# Nanobody substitutions against a bacterial ASCH domain-containing protein

The target was a bacterial ASCH domain-containing protein: MKKIVVRFRAINKDTFRAIHDGVKTVETRAATSKYKSILAGDILVFVCGADRFERMIECVQYFADIPAMLAVISIERIMPGLKTLAEAEKVYHSFPGYKEKIKQFGIVAFELASI

The starting nanobody, numbered sequentially, was: QVQLQESGGGLVQAGGSLRLSCAASERSISYFTVGWFRQGPGKEREFAAAIGGTDRSTYYADSVKGRFTISRDNDKNTVYLQMNSLKPDDTAVYYCAAGIGGPDSDLFDSKNYLYWGQGTQVTVSS

Co-folded model of the target and the binder:
């Protein structure tokens, strides 16, 4: 069992709070080598400023791209409030370097359990 | 699609106040972070204030902190910017924007917002 820290910039506290409240139940990353050692049963430690909480990873899934992921996982579990593939692609591509990283490595989804 | 429309701009004397509104249509913005950006004459667009959707925390640029207050009314699908103690340097076109933060993203940066209004002019005379 490993603990992996996930830090949020202060201005992104809204996303941190959505995970805390159980509205966002899937965390994702471009599937770079940094994330390939993470397994079900590992703990994500979410940190935003002085606030923190933990969630166990219930399931780890890999996808070739965003369309493949959204065929399996509802967008609302990943990005509450979004409705379409086009919107999801806009959001992911707005993250620094993510268009290229997802194209090269795909995407990994961590389904979170309640604690 | 989310459509954003700013209103409430105008001409005001230094020391005065204005309240800007950013009304959203077509969809709820309750899960979006909403930011206000401004672009003064001959300047780059810069961050002024933001408010989270789920968390409702507020964030301010140092240049407006203590004078501006951002708020939201999700029932009216609207975000407000109360601007007090206005200075000539606050003269700008004010834009509202909606976005979602993610890995390594920075919602102080206008590039990370998905939907934008057309802007409303604020002019502060000395």

Every statement about binding here comes from a computed assessment of a predicted structure, and nothing was measured.

## CDR2 and the helix around target Asp14

The first design changed binder arginine 56, which only grazed target Asp14, to glycine. Predicted binding was reduced, so the starting sequence remained the reference, the best design so far. Gly56 made no steady contact, and binder Asp55 lost its backbone hydrogen bond to target Asp14 as their negative charges drew close. Glycine may have loosened the loop.

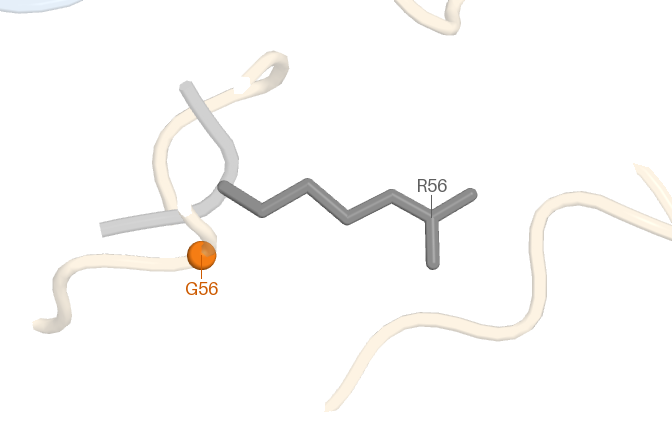
Arginine 56 to glycine, with the old side chain gray and the new one orange; target residues, blue in other close-ups, are too distant to appear. In every panel, a dashed line is a polar contact in that particular model; only those that persist from model to model count as bonds in the text.

Next came aspartate 55 to glutamate, serine 57 to arginine and leucine 107 to threonine. On the target, Asp55 had contacted Lys13, Asp14 and Arg17, Ser57 had brushed Lys13, and Leu107 had rested against Ile11. This design underperformed the reference by a wide margin in silico. It could not be placed reliably on the target, leaving no contacts to explain why.

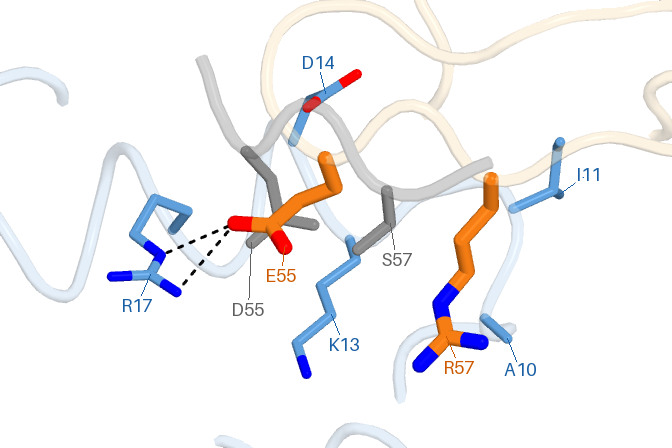
Aspartate 55 to glutamate and serine 57 to arginine, with target Lys13, Asp14 and Arg17.

Threonine 54 to valine altered a residue that lay against target Arg17 and made a backbone hydrogen bond to target Asp14. Predicted binding improved, and this design became the reference. Val54 kept the bond and packed against target Asp14, Arg17 and Ala18. Exchanging a hydroxyl for a methyl probably suited the nonpolar parts of this helix.

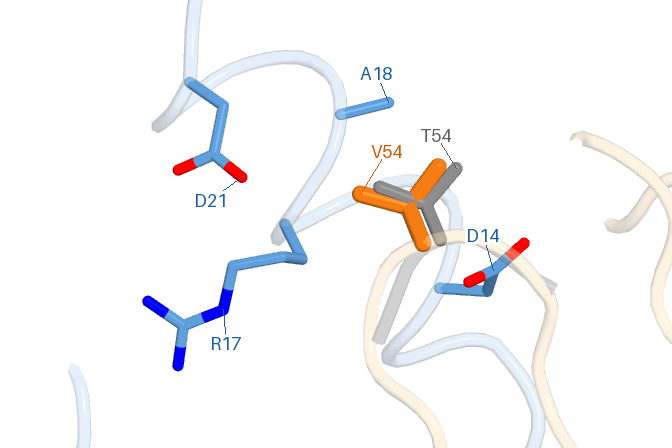
Threonine 54 to valine, with target Asp14, Arg17 and Ala18.

Valine 54 to isoleucine was then combined with aspartate 55 to threonine and phenylalanine 108 to leucine. The first two positions faced that helix, where Asp55 formed a salt bridge with target Arg17, while Phe108 touched target Ile11. The design outperformed the reference in silico, and all three substitutions were carried forward. Thr55 added a hydrogen bond to target Asp14, and binder Ala50 joined Leu108 against Ile11. Removing a negative charge beside Asp14 plausibly helped, although no substitution was tested alone.

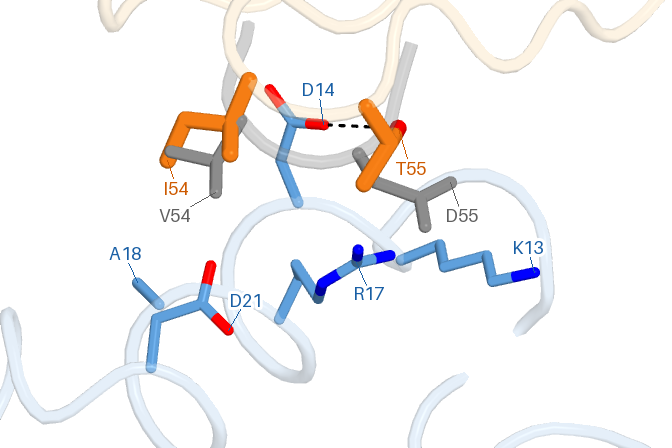
Valine 54 to isoleucine and aspartate 55 to threonine, with target Lys13, Asp14 and Arg17.

## CDR3 and the surfaces around target Leu82, Phe95 and Ile11

Isoleucine 100 to methionine, proline 103 to isoleucine and aspartate 106 to tyrosine came together. Ile100 had touched target Leu82, Pro103 target Val6 and Phe8, and Asp106 target Arg9. The combination was computed to be unfavorable. Met100 reached target Met79 and Tyr106 stayed on Arg9, while Ile103 shifted to target Arg29, Phe95 and Tyr98. Losing proline's rigidity may have contributed.

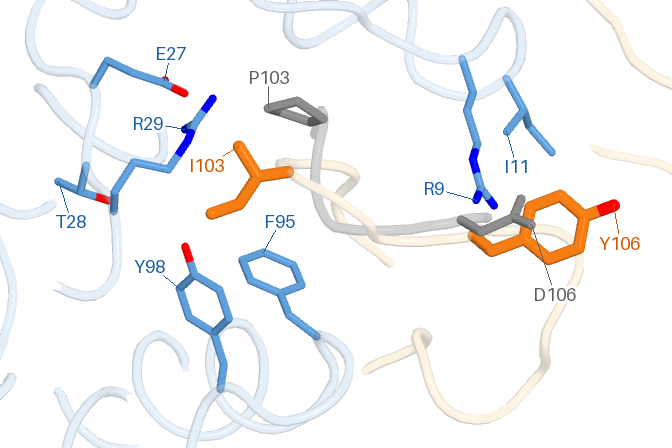
Proline 103 to isoleucine and aspartate 106 to tyrosine, with target Arg9, Arg29, Phe95 and Tyr98.

Another design changed serine 57 to glutamate, isoleucine 100 to tryptophan and asparagine 112 to leucine. The old residues had, respectively, grazed target Lys13, touched target Leu82 and hydrogen-bonded to target Ser94. Predicted binding was essentially unchanged, and the reference stayed. Glu57 formed a salt bridge with Lys13, Trp100 spread over target Thr15, Met79, Pro80, Leu82 and Val91, and Leu112 touched Ser94 without the bond. The costs of burying polar groups may have offset the added contacts.

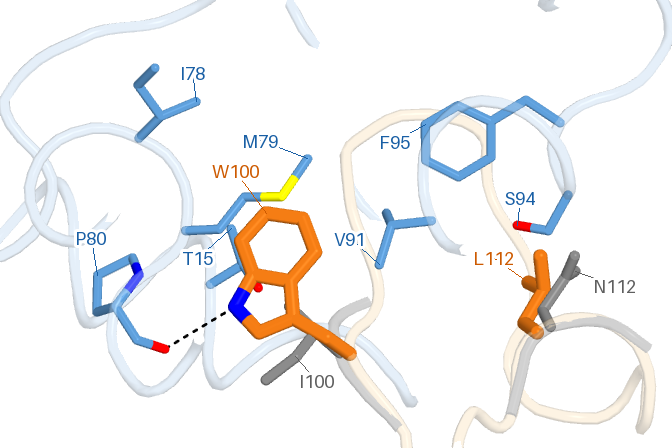
Isoleucine 100 to tryptophan and asparagine 112 to leucine, with target Met79, Pro80, Val91 and Ser94.

Alanine 50 to tyrosine enlarged a side chain touching target Ile11. The result was expected to be a much weaker binder. Tyr50 still met Ile11, but binder Phe47 and Tyr59 no longer did, suggesting that the new ring crowded out its neighbors.

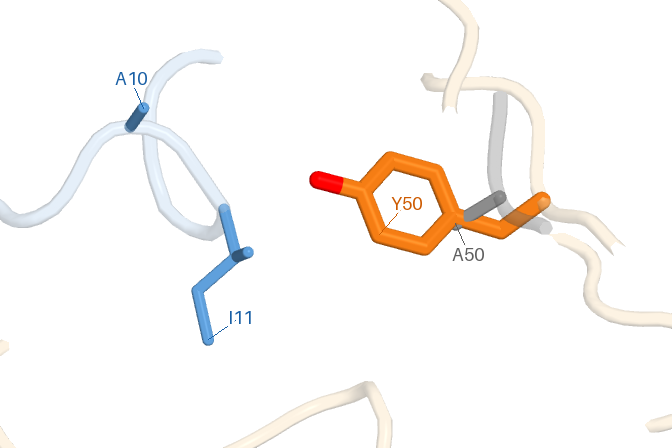
Alanine 50 to tyrosine, with target Ala10 and Ile11.

Binder glycine 101, which made a backbone hydrogen bond to target Thr15, was changed to asparagine. Predicted binding was sharply reduced. Asn101 bonded to Thr15 and touched target Asn12, but binder Asp104 lost its hydrogen bond to target Tyr98, and binder Ser105 left target Phe95. Accommodating a side chain probably displaced the loop.

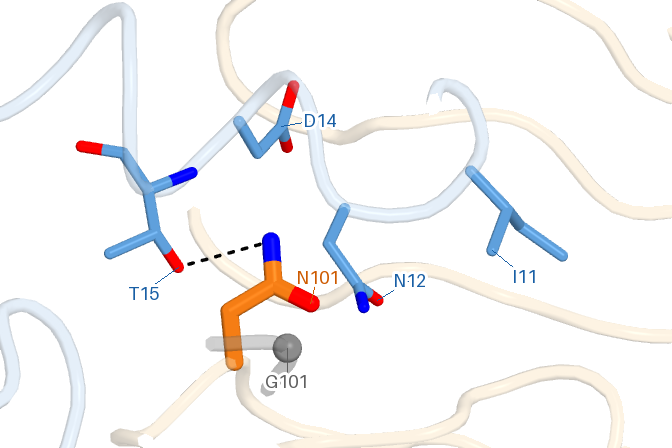
Glycine 101 to asparagine, with target Asn12 and Thr15.

Binder glycine 102, which made a backbone hydrogen bond to target Asn12, was changed to histidine. This substitution was computed to be favorable and joined the reference. His102 retained the bond and packed against target Phe95, while binder Pro103 and Ser105 gained backbone hydrogen bonds to target Arg9. The ring probably filled available space beside an aromatic partner and steadied the loop.

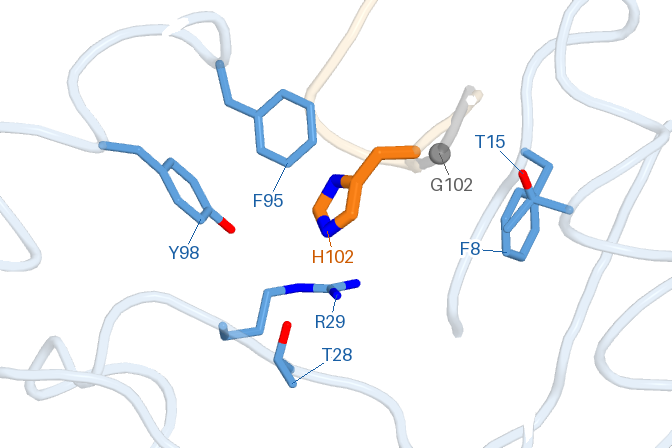
Glycine 102 to histidine, with target Phe8, Arg29, Phe95 and Tyr98.

## CDR1 and CDR2 beside target Gly81 and Asp14

Phenylalanine 32 to serine was combined with glycine 52 to leucine and glycine 53 to glutamine. Phe32 had covered target Gly81 and Leu82, Gly52 had skimmed target Asp14, and Gly53 had made a backbone hydrogen bond to it. In silico, the design greatly underperformed the reference. Ser32 left its patch, Leu52 pressed against target Ile11, Lys13 and Asp14, and binder Ile54 lost target Arg17 and Ala18. Both lost packing and crowding could have been responsible.

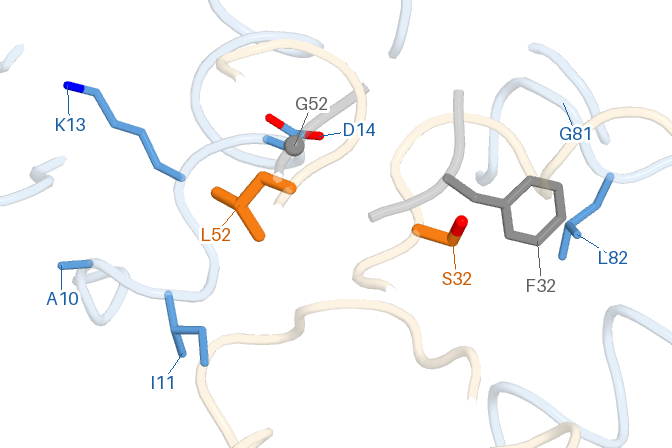
Glycine 52 to leucine and phenylalanine 32 to serine, with target Ile11, Asp14, Gly81 and Leu82.

Glycine 53 to tyrosine changed that backbone partner of target Asp14 on its own. It was computed to be strongly unfavorable. Tyr53 kept the bond and added packing on Asp14, while binder Leu114 lost target Glu87. The turn may require a backbone shape that glycine adopts most easily.

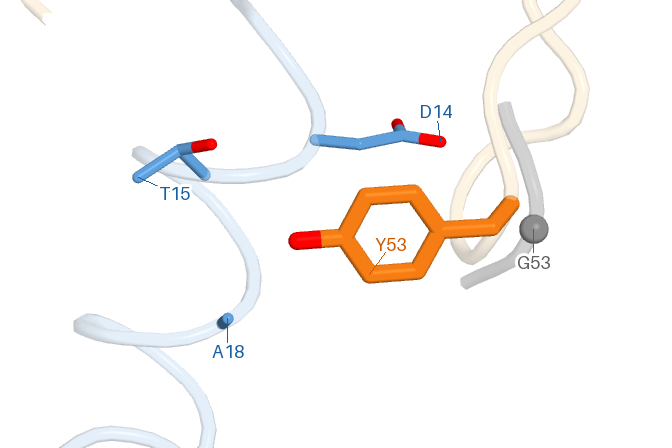
Glycine 53 to tyrosine, with target Asp14, Thr15 and Ala18.

Glycine 53 to alanine placed just a methyl group at the same site beside target Asp14. Predicted binding was again greatly reduced. The contacts were unchanged and did not explain the loss, but a penalty for both small and large side chains supported a backbone preference for glycine.

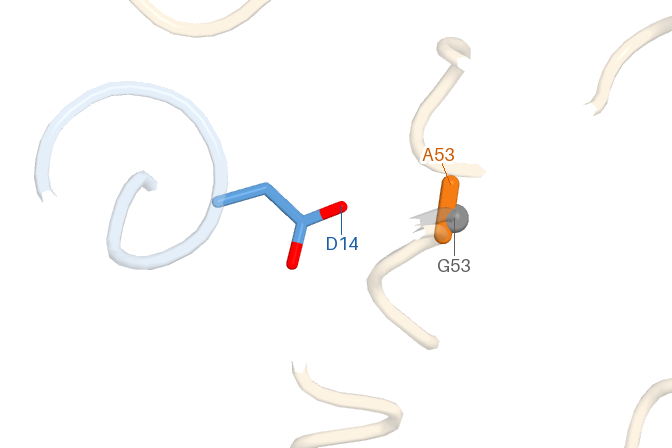
Glycine 53 to alanine, with target Asp14.

Threonine 55 to phenylalanine replaced a residue that touched target Lys13 and Arg17 and hydrogen-bonded to target Asp14. The design was expected to be a weaker binder than the reference. Phe55 reached target Ala18 and Asp21 but lacked the side-chain hydrogen bond, and binder Ile54 lost packing against Asp14 and Arg17. The ring apparently competed with its neighbor for the helix.

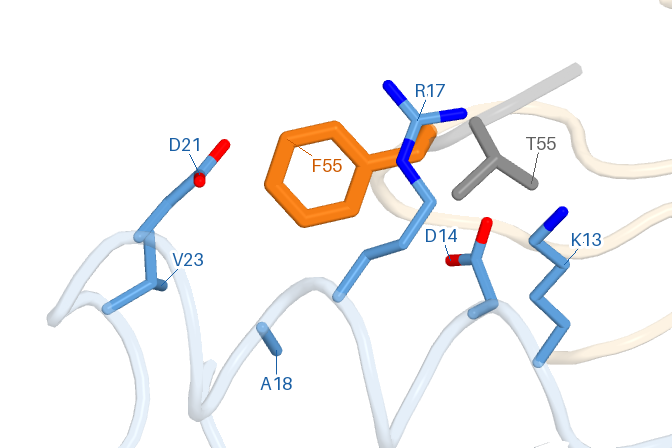
Threonine 55 to phenylalanine, with target Asp14, Arg17, Ala18 and Asp21.

Phenylalanine 32 to leucine put a smaller hydrophobic residue at the contact with target Gly81 and Leu82. It underperformed in silico. Leu32 retained only Gly81, and binder Ile100 also left Leu82. As with serine, the side chain probably lacked the reach to cover this patch.

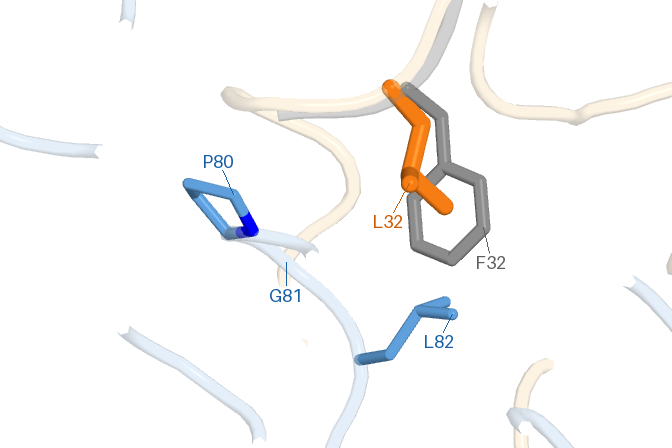
Phenylalanine 32 to leucine, with target Pro80, Gly81 and Leu82.

## The contacts around target Ile11 and Pro80

Binder leucine 107, which rested against target Ile11, was changed to proline. A much weaker binder was predicted. Pro107 touched target Ile11 and Asn12, but binder Pro103, Ser105 and Asp106 all lost contacts with target Arg9. Proline's constrained backbone likely reshaped the preceding stretch of CDR3.

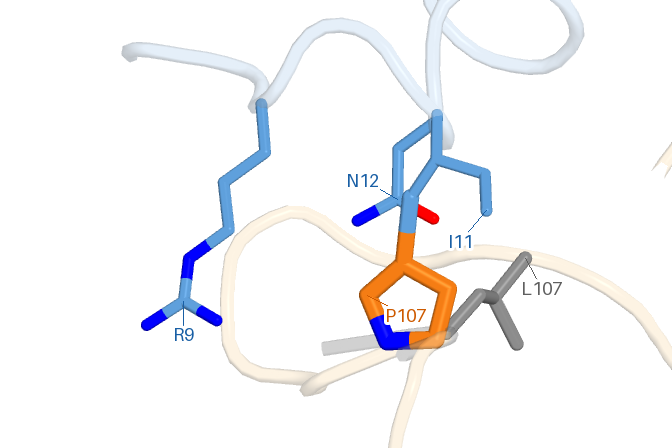
Leucine 107 to proline, with target Arg9, Ile11 and Asn12.

Tyrosine 59 to valine shortened a side chain lying on target Ala10 and Ile11. Predicted binding was about the same, and the reference kept tyrosine. Val59 preserved both contacts, suggesting that modest hydrophobic packing was enough here.

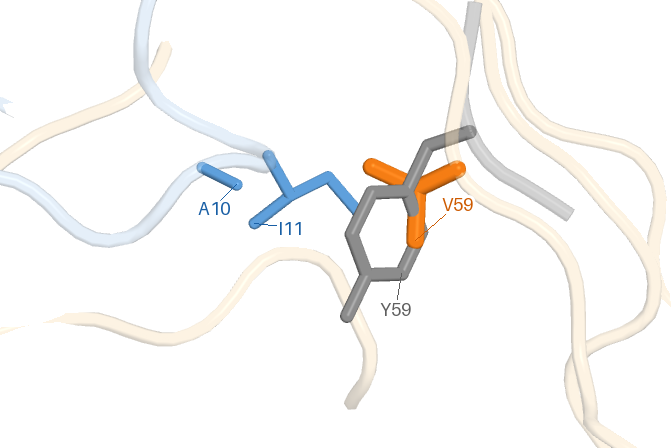
Tyrosine 59 to valine, with target Ala10 and Ile11.

Tyrosine 31 to proline was joined by tyrosine 59 to proline and leucine 107 to valine. Tyr31 had covered target Val23, Pro80 and Gly81, and the other two had touched target Ile11, with Tyr59 also meeting target Ala10. The set was computed to be highly unfavorable. Pro31 retained only Gly81. Pro59 and Val107 still touched Ile11, but binder Phe47 and Ala50 lost it. The prolines may have distorted the binding surface, though the individual effects could not be separated.

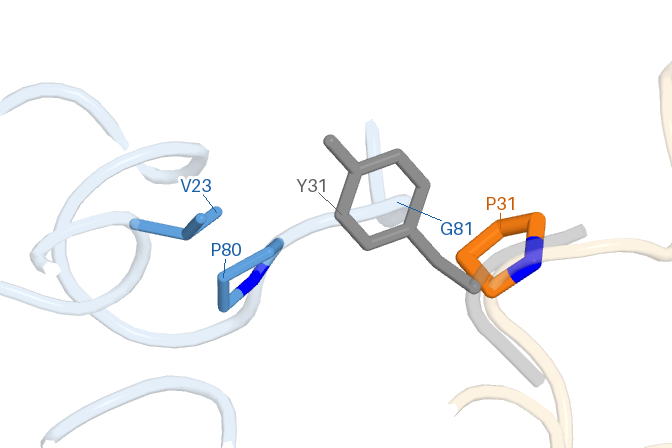
Tyrosine 31 to proline, with target Val23, Pro80 and Gly81.

## The whole interface

The best design carried threonine 54 to isoleucine, aspartate 55 to threonine, glycine 102 to histidine and phenylalanine 108 to leucine. Its interface was modelled with confidence, and it was expected to be a far stronger binder than the start.

Its sequence was: QVQLQESGGGLVQAGGSLRLSCAASERSISYFTVGWFRQGPGKEREFAAAIGGITRSTYYADSVKGRFTISRDNDKNTVYLQMNSLKPDDTAVYYCAAGIGHPDSDLLDSKNYLYWGQGTQVTVSS

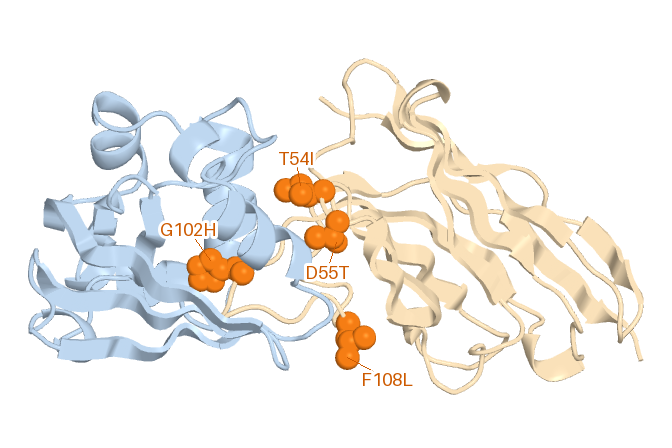
The final complex, with the target pale blue, the binder pale orange and the side chains that differ from the start as orange spheres.

Against the target helix bearing Asp14 and Arg17, the predictions favored glycine at binder position 53, a branched hydrophobic residue at 54 and a small, neutral hydrogen-bonding residue at 55. In CDR3 they favored Gly101 followed by His102 against target Phe95, with the loop's backbone bonds to target Arg9, Asn12 and Thr15 intact.

Target Ile11 was best enclosed by binder Phe47, a small Ala50, tyrosine or valine at 59, and Leu107 and Leu108. Aromatic residues at binder positions 31 and 32 covered the target loop around Gly81, while binder Arg27 and Tyr115, never varied, engaged target Glu87.

The predictions argued against side chains at binder position 53, asparagine at 101, large rings at 50 or 55, a smaller residue at 32, glycine at 56 and proline at 107. Added contacts tended to bring no predicted benefit when neighboring residues lost theirs.